# Editing a minibinder against a bacterial PilZ domain-containing protein

Target sequence: MSKDPTEKMTEEKRQESRSTQIQNYRVEIKLVGEPIYQFRVVDVSSKGAGLLVNENSRFLKKIEVGQVVDADFISPQGSNPSGLYQAEIRHITQADESRYKGLRLVGIRIREKLIQA

Starting binder sequence: MSERNDLYDLFIIIFKDLGIERVRELFSEAGAKKAYDEIVKAFRLRLATFSFDPESEEFYASKKINGTERRYVFSVTDIEELLQ

A model of the two together, with the target as the first chain:
Amino acid sequence: MSKDPTEKMTEEKRQESRSTQIQNYRVEIKLVGEPIYQFRVVDVSSKGAGLLVNENSRFLKKIEVGQVVDADFISPQGSNPSGLYQAEIRHITQADESRYKGLRLVGIRIREKLIQA
Amino acid sequence: MSERNDLYDLFIIIFKDLGIERVRELFSEAGAKKAYDEIVKAFRLRLATFSFDPESEEFYASKKINGTERRYVFSVTDIEELLQ
Repeated sequence: MSKDPTEKMTEEKRQESRSTQIQNYRVEIKLVGEPIYQFRVVDVSSKGAGLLVNENSRFLKKIEVGQVVDADFISPQGSNPSGLYQAEIRHITQADESRYKGLRLVGIRIREKLIQA
Repeated sequence: MSERNDLYDLFIIIFKDLGIERVRELFSEAGAKKAYDEIVKAFRLRLATFSFDPESEEFYASKKINGTERRYVFSVTDIEELLQ
């Protein structure tokens, strides 16, 4: 049982500006009786997205896993998802600290697209 | 784009021009009213309100759109990441 993980190379696998591709991809989350919260999204797909939320944000005290919210996706180039969806909070975890210090990752599952008001 | 994102875009412009640290200093030293006056003067704003909560590190902005007040919350960390 040897031991230490040994070789660390300079980690460059996720180097590139991943944030460049998702820059300006944002979502507005509507909670009843609350201000509209706007967050950047990461790892977005037709099935879900991650929200980068400040670890001290009051938003984290107002949601819980399993909660369904309205999410209005603001896509910079019209990519889907775009527009208003019903979404479910799936998990709240630590964001990658090497890149997103002081952030939580809130994972949402995208459900039905909603009719615009 | 439609007008529903104009407050977000406005905040981005403000933070790009003043820098997040300068905006924090205004709220720390001068209080919300003076910080608001500095920002309004610098960017010729109308009918918008600002505030900053140092505990949550979140900015609040509101504006009336079509007679309805929309209130937005912007985290400092998210803005810092966006501005890099």

The structures and binding effects described here may be plausible, but all are computed and none has been measured.

## Trial 1: F74Y

What does F74Y do in the binder's third strand? It gives a better predicted binder and is carried forward. The starting design has no reliable placement on the target, whereas the variant settles with Tyr74 against target Gln38. Tyrosine keeps the aromatic ring and adds a hydroxyl, which may suit this polar neighbour, although no hydrogen bond appears. From here on, the best design so far is called the parent sequence.

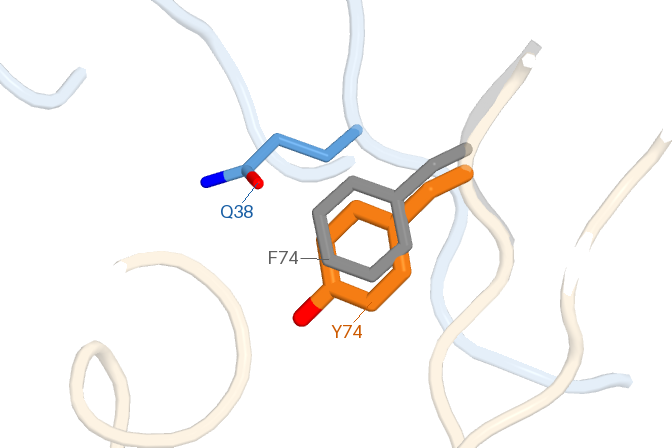
F74Y beside target Gln38, with the old side chain in gray, the new one in orange and target residues in blue. Only one of the repeated predictions is pictured each time, with dashes for its possible hydrogen bonds; only those that persist from model to model count as bonds in the text.

## Trial 2: E58D and L82I

How do E58D and L82I fare together? The variant is a poorer predicted binder, so the parent sequence stays. Binder Glu58, in the second strand, rests against target Ser57 and hydrogen-bonds to it, while binder Leu82, in the last helix, only grazes target Arg26. The variant cannot be placed reliably. The shorter aspartate may fall short of the serine, but the edits cannot be judged separately.

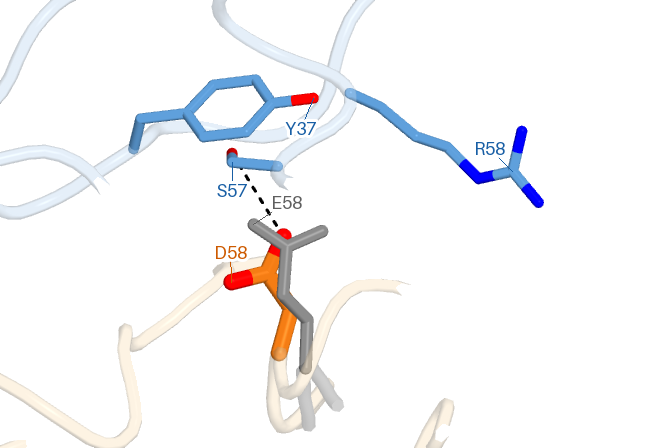
E58D with target Tyr37, Ser57 and Arg58.

## Trial 3: E58L and S75T

What happens with E58L and S75T? A poorer predicted binder results, and both edits are dropped. Leucine lacks the carboxylate that lets binder Glu58 bond to target Ser57. Threonine adds a branch in the third strand, where binder Ser75 just brushes target Asn54. No dependable binding arrangement emerges, and either edit could be responsible.

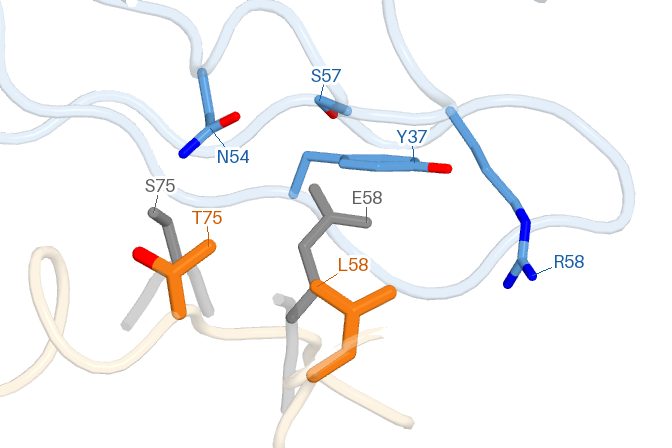
E58L and S75T with target Tyr37, Asn54, Ser57 and Arg58.

## Trial 4: N5F

What is the effect of N5F, in a loop near the binder's start? It makes a poorer predicted binder than the parent sequence. Binder Asn5 makes only glancing contact with target Glu28 and Ile74, and with phenylalanine the docking becomes uncertain. A bulky ring may fit badly at this partly charged edge.

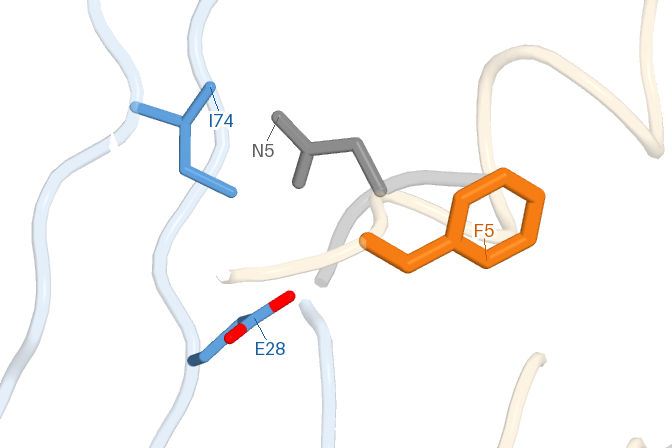
N5F with target Glu28 and Ile74.

## Trial 5: L82E

What follows from L82E, in the last helix? This is a far better predicted binder, and it becomes the parent sequence. Binder Leu82 only skims target Arg26, and Glu82 has no consistent target contact. Elsewhere, new backbone hydrogen bonds join binder Glu55 to target Asn56 and binder Ser56 to target Asn54. The benefit therefore seems indirect, perhaps from a better seating of the binder. Contacts at position 82 itself do not explain it.

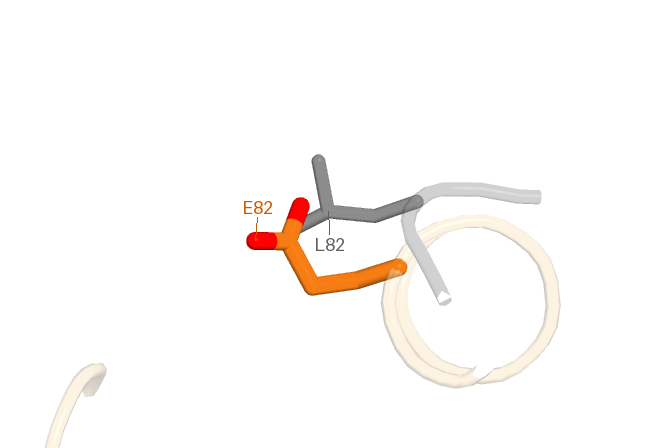
L82E, with the old binder laid onto the new pose and no target residue close enough to draw.

## Trial 6: E58D and S75A

Where do E58D and S75A lead? They yield a far poorer predicted binder and are discarded. The parent sequence has binder Glu58 bonded to target Ser57 and binder Ser75 lightly touching target Asn54, but the variant finds no trustworthy position. Both variants carrying Asp58 have lost ground, which hints that the glutamate's length matters, though each also carries another edit.

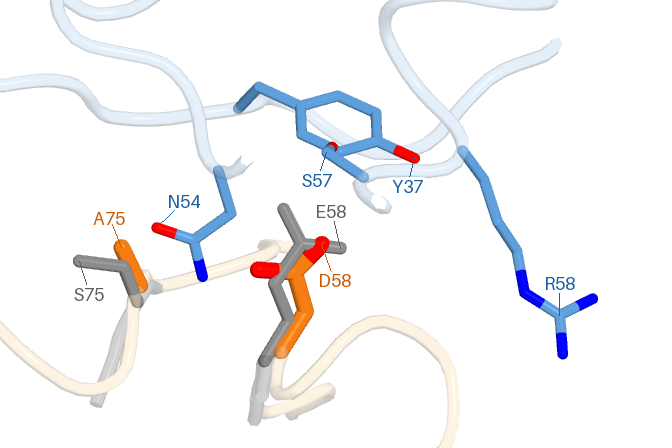
E58D and S75A, with the variant laid onto the earlier design's pose beside target Tyr37, Asn54, Ser57 and Arg58.

## Trial 7: E55S

What does E55S do in the loop between the binder's first two strands? The variant is about as good a predicted binder as the parent sequence, which is retained. The backbone hydrogen bond between binder Glu55 and target Asn56 gives way to a faint touch from Ser55. Neither that bond nor the glutamate's charge appears essential in this design.

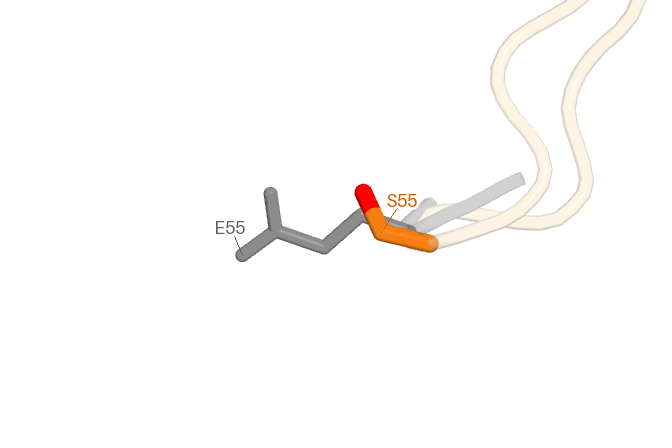
E55S, with no target residue close enough to draw.

## Trial 8: D53N and Y72N

How does the binder respond to D53N and Y72N? It becomes a far poorer predicted binder, and neither edit is kept. Binder Asp53, in the first strand, forms a salt bridge with target Arg58, and binder Tyr72, in the third, lies against target Ile36. Asparagine removes the charge from one site and much of the nonpolar surface from the other. Either loss could explain why the variant has no clear placement.

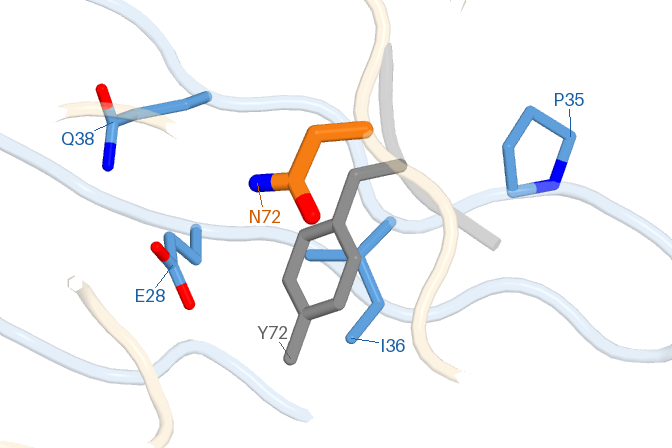
Y72N with target Glu28, Pro35, Ile36 and Gln38.

## Trial 9: N5R

What comes of N5R? The outcome is a poorer predicted binder, leaving the parent sequence unchanged. Binder Asn5 sits lightly by target Glu28 and Ile74, while Arg5 brings its positive charge close to target Arg26. Repulsion is a likely cost. Since neutral phenylalanine also did worse here, the site may disfavor large side chains as well.

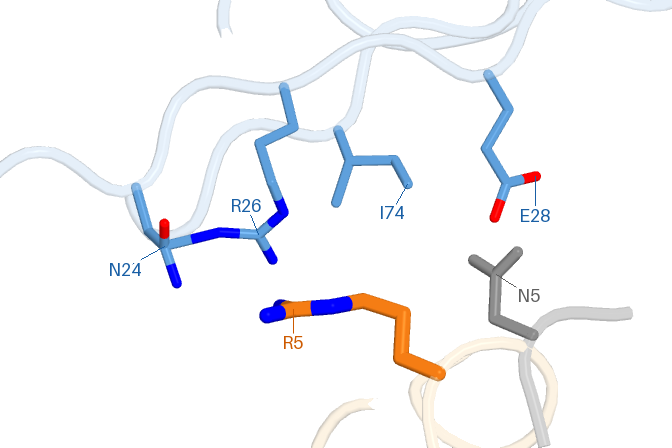
N5R with target Asn24, Arg26, Glu28 and Ile74.

## Trial 10: E57Q and S75Q

What do E57Q and S75Q do together? They produce a better predicted binder, and both enter the parent sequence. Where binder Ser75 merely brushed target Asn54, Gln75 nestles against target Phe39, Val53 and Asn54 and hydrogen-bonds to the backbone of target Leu52 and Asn54. Glutamine's length and terminal amide suit such a recess.

Meanwhile, binder positions 56 and 57 lose their backbone hydrogen bonds to target Asn54, which Gln57 now only grazes. The contacts suggest that Gln75 supplies the gain, but it is not tested alone.

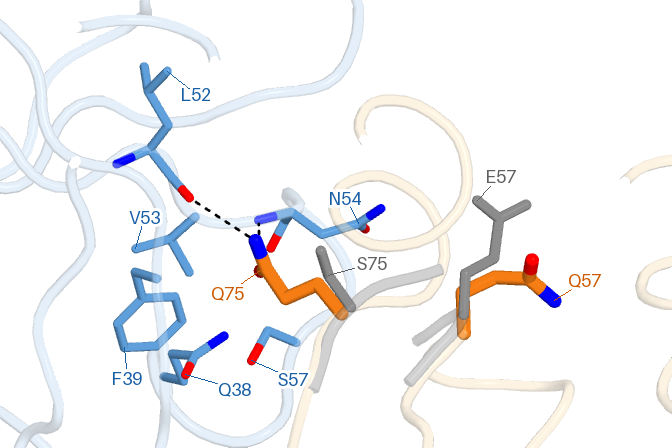
S75Q and E57Q with target Gln38, Phe39, Leu52, Val53, Asn54 and Ser57.

## Trial 11: F11R

How does F11R, in the first helix, affect the design? A far poorer predicted binder emerges, and the edit is set aside. Binder Phe11 has no lasting target contact. Arg11 hydrogen-bonds to target Gln38 but approaches the like charge of target Arg26, and binder Tyr8 loses its packing against both.

Binder Gln57 gains a backbone hydrogen bond to target Asn54, and binder Glu81 meets target Arg40. These gains apparently cannot offset the repulsion and lost packing. Phe11 may also support the binder's own fold.

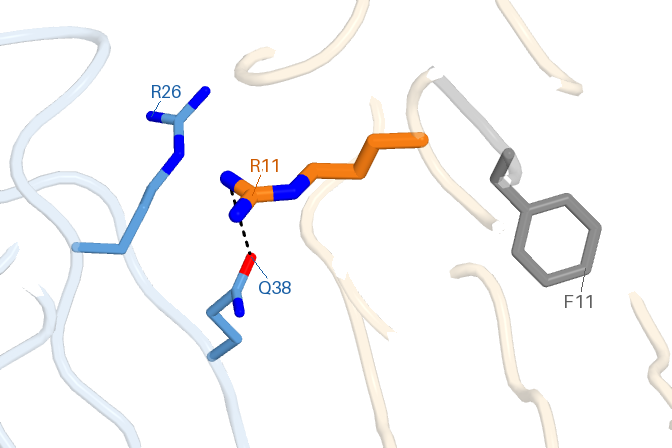
F11R with target Arg26 and Gln38, the old binder laid onto the new pose.

## Trial 12: Y72F and Q75N

What happens when Y72F accompanies Q75N? The pair makes a poorer predicted binder and is not kept. Binder Phe72 rests on target Ile36 just as tyrosine does. Binder Asn75 still hydrogen-bonds to target Asn54 and the backbone of target Leu52, but lacks glutamine's packing against target Phe39, Val53 and Asn54. The shorter side chain is the likelier cause, suggesting that filling this recess matters alongside hydrogen bonding.

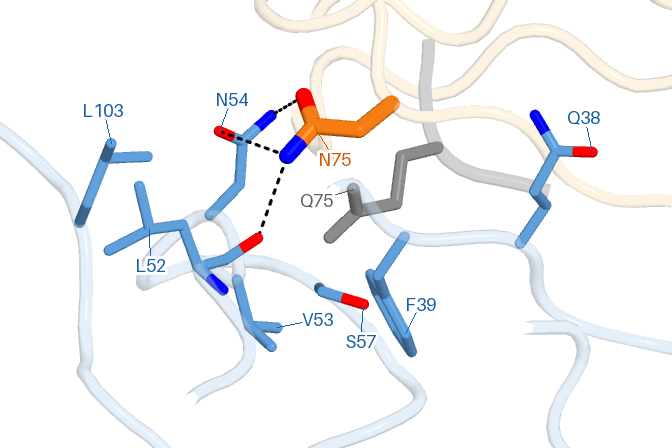
Q75N with target Phe39, Leu52, Val53 and Asn54 among its neighbours.

## Trial 13: E58Y

What does E58Y change? The variant is a far poorer predicted binder than the parent sequence. Binder Tyr58 preserves the packing and hydrogen bond with target Ser57 and also leans on target Tyr37, yet the salt bridge between binder Asp53 and target Arg58 disappears. The ring may disturb that pairing, and it removes a negative charge near the arginine. Together with the aspartate and leucine variants, this suggests that the site prefers both glutamate's reach and its charge.

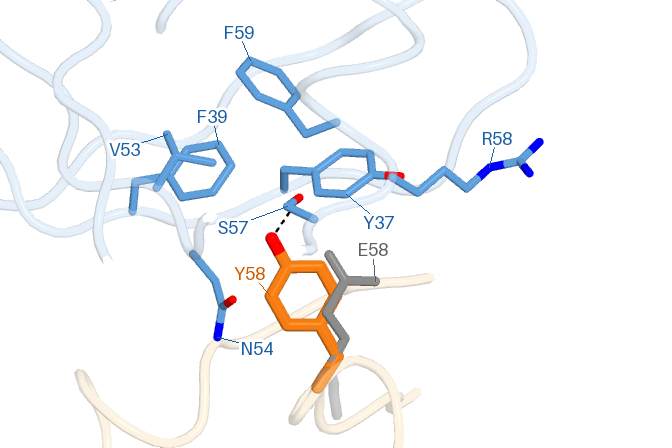
E58Y with target Tyr37, Ser57 and Arg58 among its neighbours.

## Trial 14: F52Y and Y72R

How do F52Y and Y72R fare? The result is a better predicted binder, and both edits join the parent sequence. Binder position 52, in the first strand, makes no persistent target contact with either ring. Binder Arg72 keeps the packing that tyrosine had on target Ile36, and also lies against target Glu28 and forms a salt bridge with it. Arginine suits this mixed surface, offering a nonpolar stem and a positive tip. It probably accounts for the gain, though an indirect effect of Tyr52 remains possible.

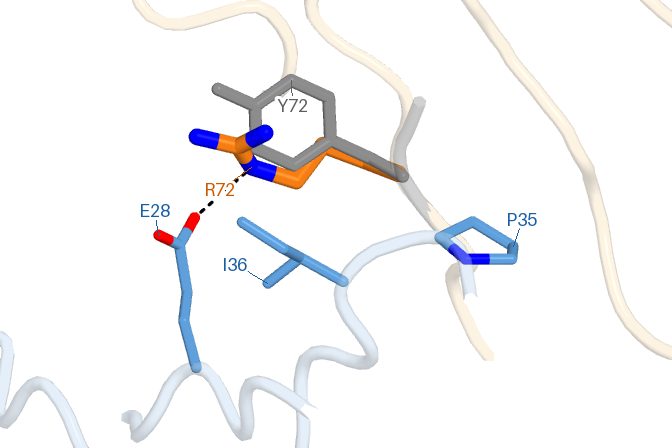
Y72R with target Glu28, Pro35 and Ile36.

## Trial 15: F11R and V76L

What is the effect of F11R with V76L? They give a far poorer predicted binder, so the parent sequence stands. Binder position 76, in the last helix, has no regular target contact before or after. Binder Arg11, unlike phenylalanine, again sits near positive target Arg26, and binder Tyr8 again loses hold of target Arg26 and Gln38.

Binder Ser56 regains its backbone hydrogen bond to target Asn54, and binder Glu81 packs and forms a salt bridge with target Arg40, without rescuing the design. As F11R alone caused a large drop, it is the probable cause here.

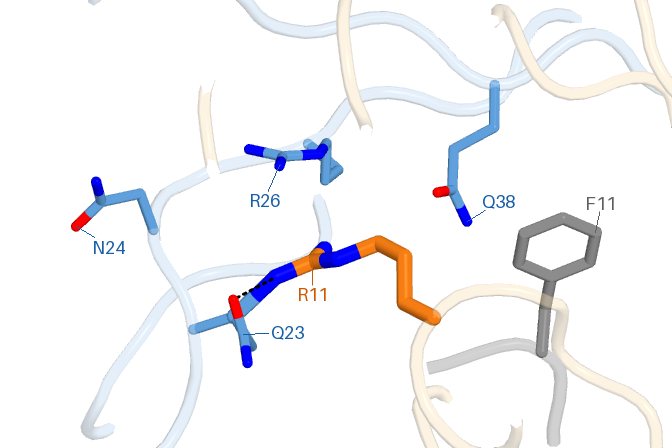
F11R with target Gln23, Asn24, Arg26 and Gln38, the old binder laid onto the new pose.

## Trial 16: Y8K and E55S

Where do Y8K and E55S take the design? It ends up a far poorer predicted binder, and both edits are dropped. Binder Tyr8, in the first helix, lies against target Arg26 and Gln38. Lys8 packs against that glutamine and hydrogen-bonds to it, but puts positive charge beside the arginine. Binder Gln75 also loses its bond to the backbone of target Leu52 and its packing on target Val53 and Asn54.

Binder Glu55 by now forms a salt bridge with target Arg58, whereas Ser55 only skims target Asn56. E55S made little difference earlier, which points toward Lys8, but the lost bridge could add to the cost.

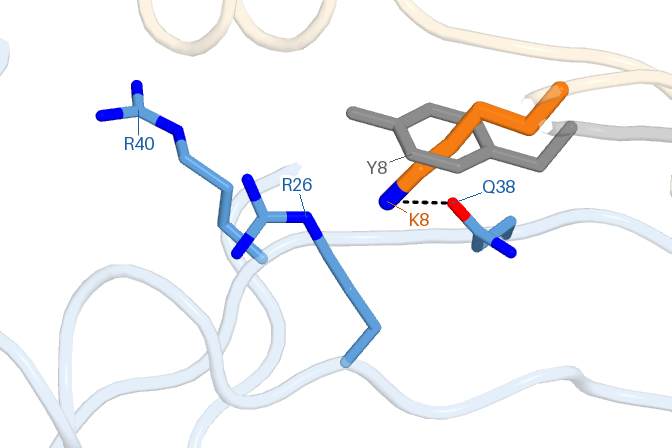
Y8K with target Arg26, Gln38 and Arg40.

## The overall best design

The design from trial 14 is the best overall and a far better predicted binder than the start, with a confidently modelled interface. It carries F52Y, E57Q, Y72R, F74Y, S75Q and L82E.

Final binder sequence: MSERNDLYDLFIIIFKDLGIERVRELFSEAGAKKAYDEIVKAFRLRLATFSYDPESQEFYASKKINGTERRRVYQVTDIEEELQ

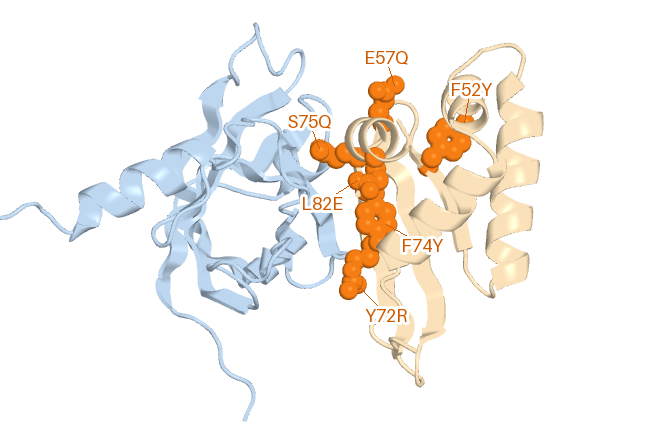
The whole final complex, with the target in pale blue, the binder in pale orange and side chains that differ from the start as orange spheres.

## What this target wants from a binder

The predictions favor an interface built on the binder's third strand. Binder Arg71 and Val73 both pack on target Pro35, and Val73 also meets target Tyr37. Their backbones pair with the target's strand, Arg71 at Ile36 and Val73 at Ile36 and Gln38. Along this binder strand, the models prefer a long positive side chain at 72 for target Glu28 and Ile36, tyrosine at 74 against target Gln38, and glutamine at 75 to reach target Phe39 and the stretch from Leu52 to Asn54.

Around the strand, the favored design keeps acidic binder residues at 53 and 55 for target Arg58, and glutamate at 58 for target Ser57. Binder Tyr8 supplies a neutral ring against target Arg26 and Gln38, and binder Asp78 rests on target Arg40. Glutamate is preferred to leucine at binder position 82 despite making no steady contact.

The predictions argue against positive charge at binder positions 5, 8 and 11, all near target Arg26. They also disfavor bulk at 5, replacing Glu58 and, less certainly, shortening Gln75. A new contact tends not to pay when established packing or a salt bridge is lost with it.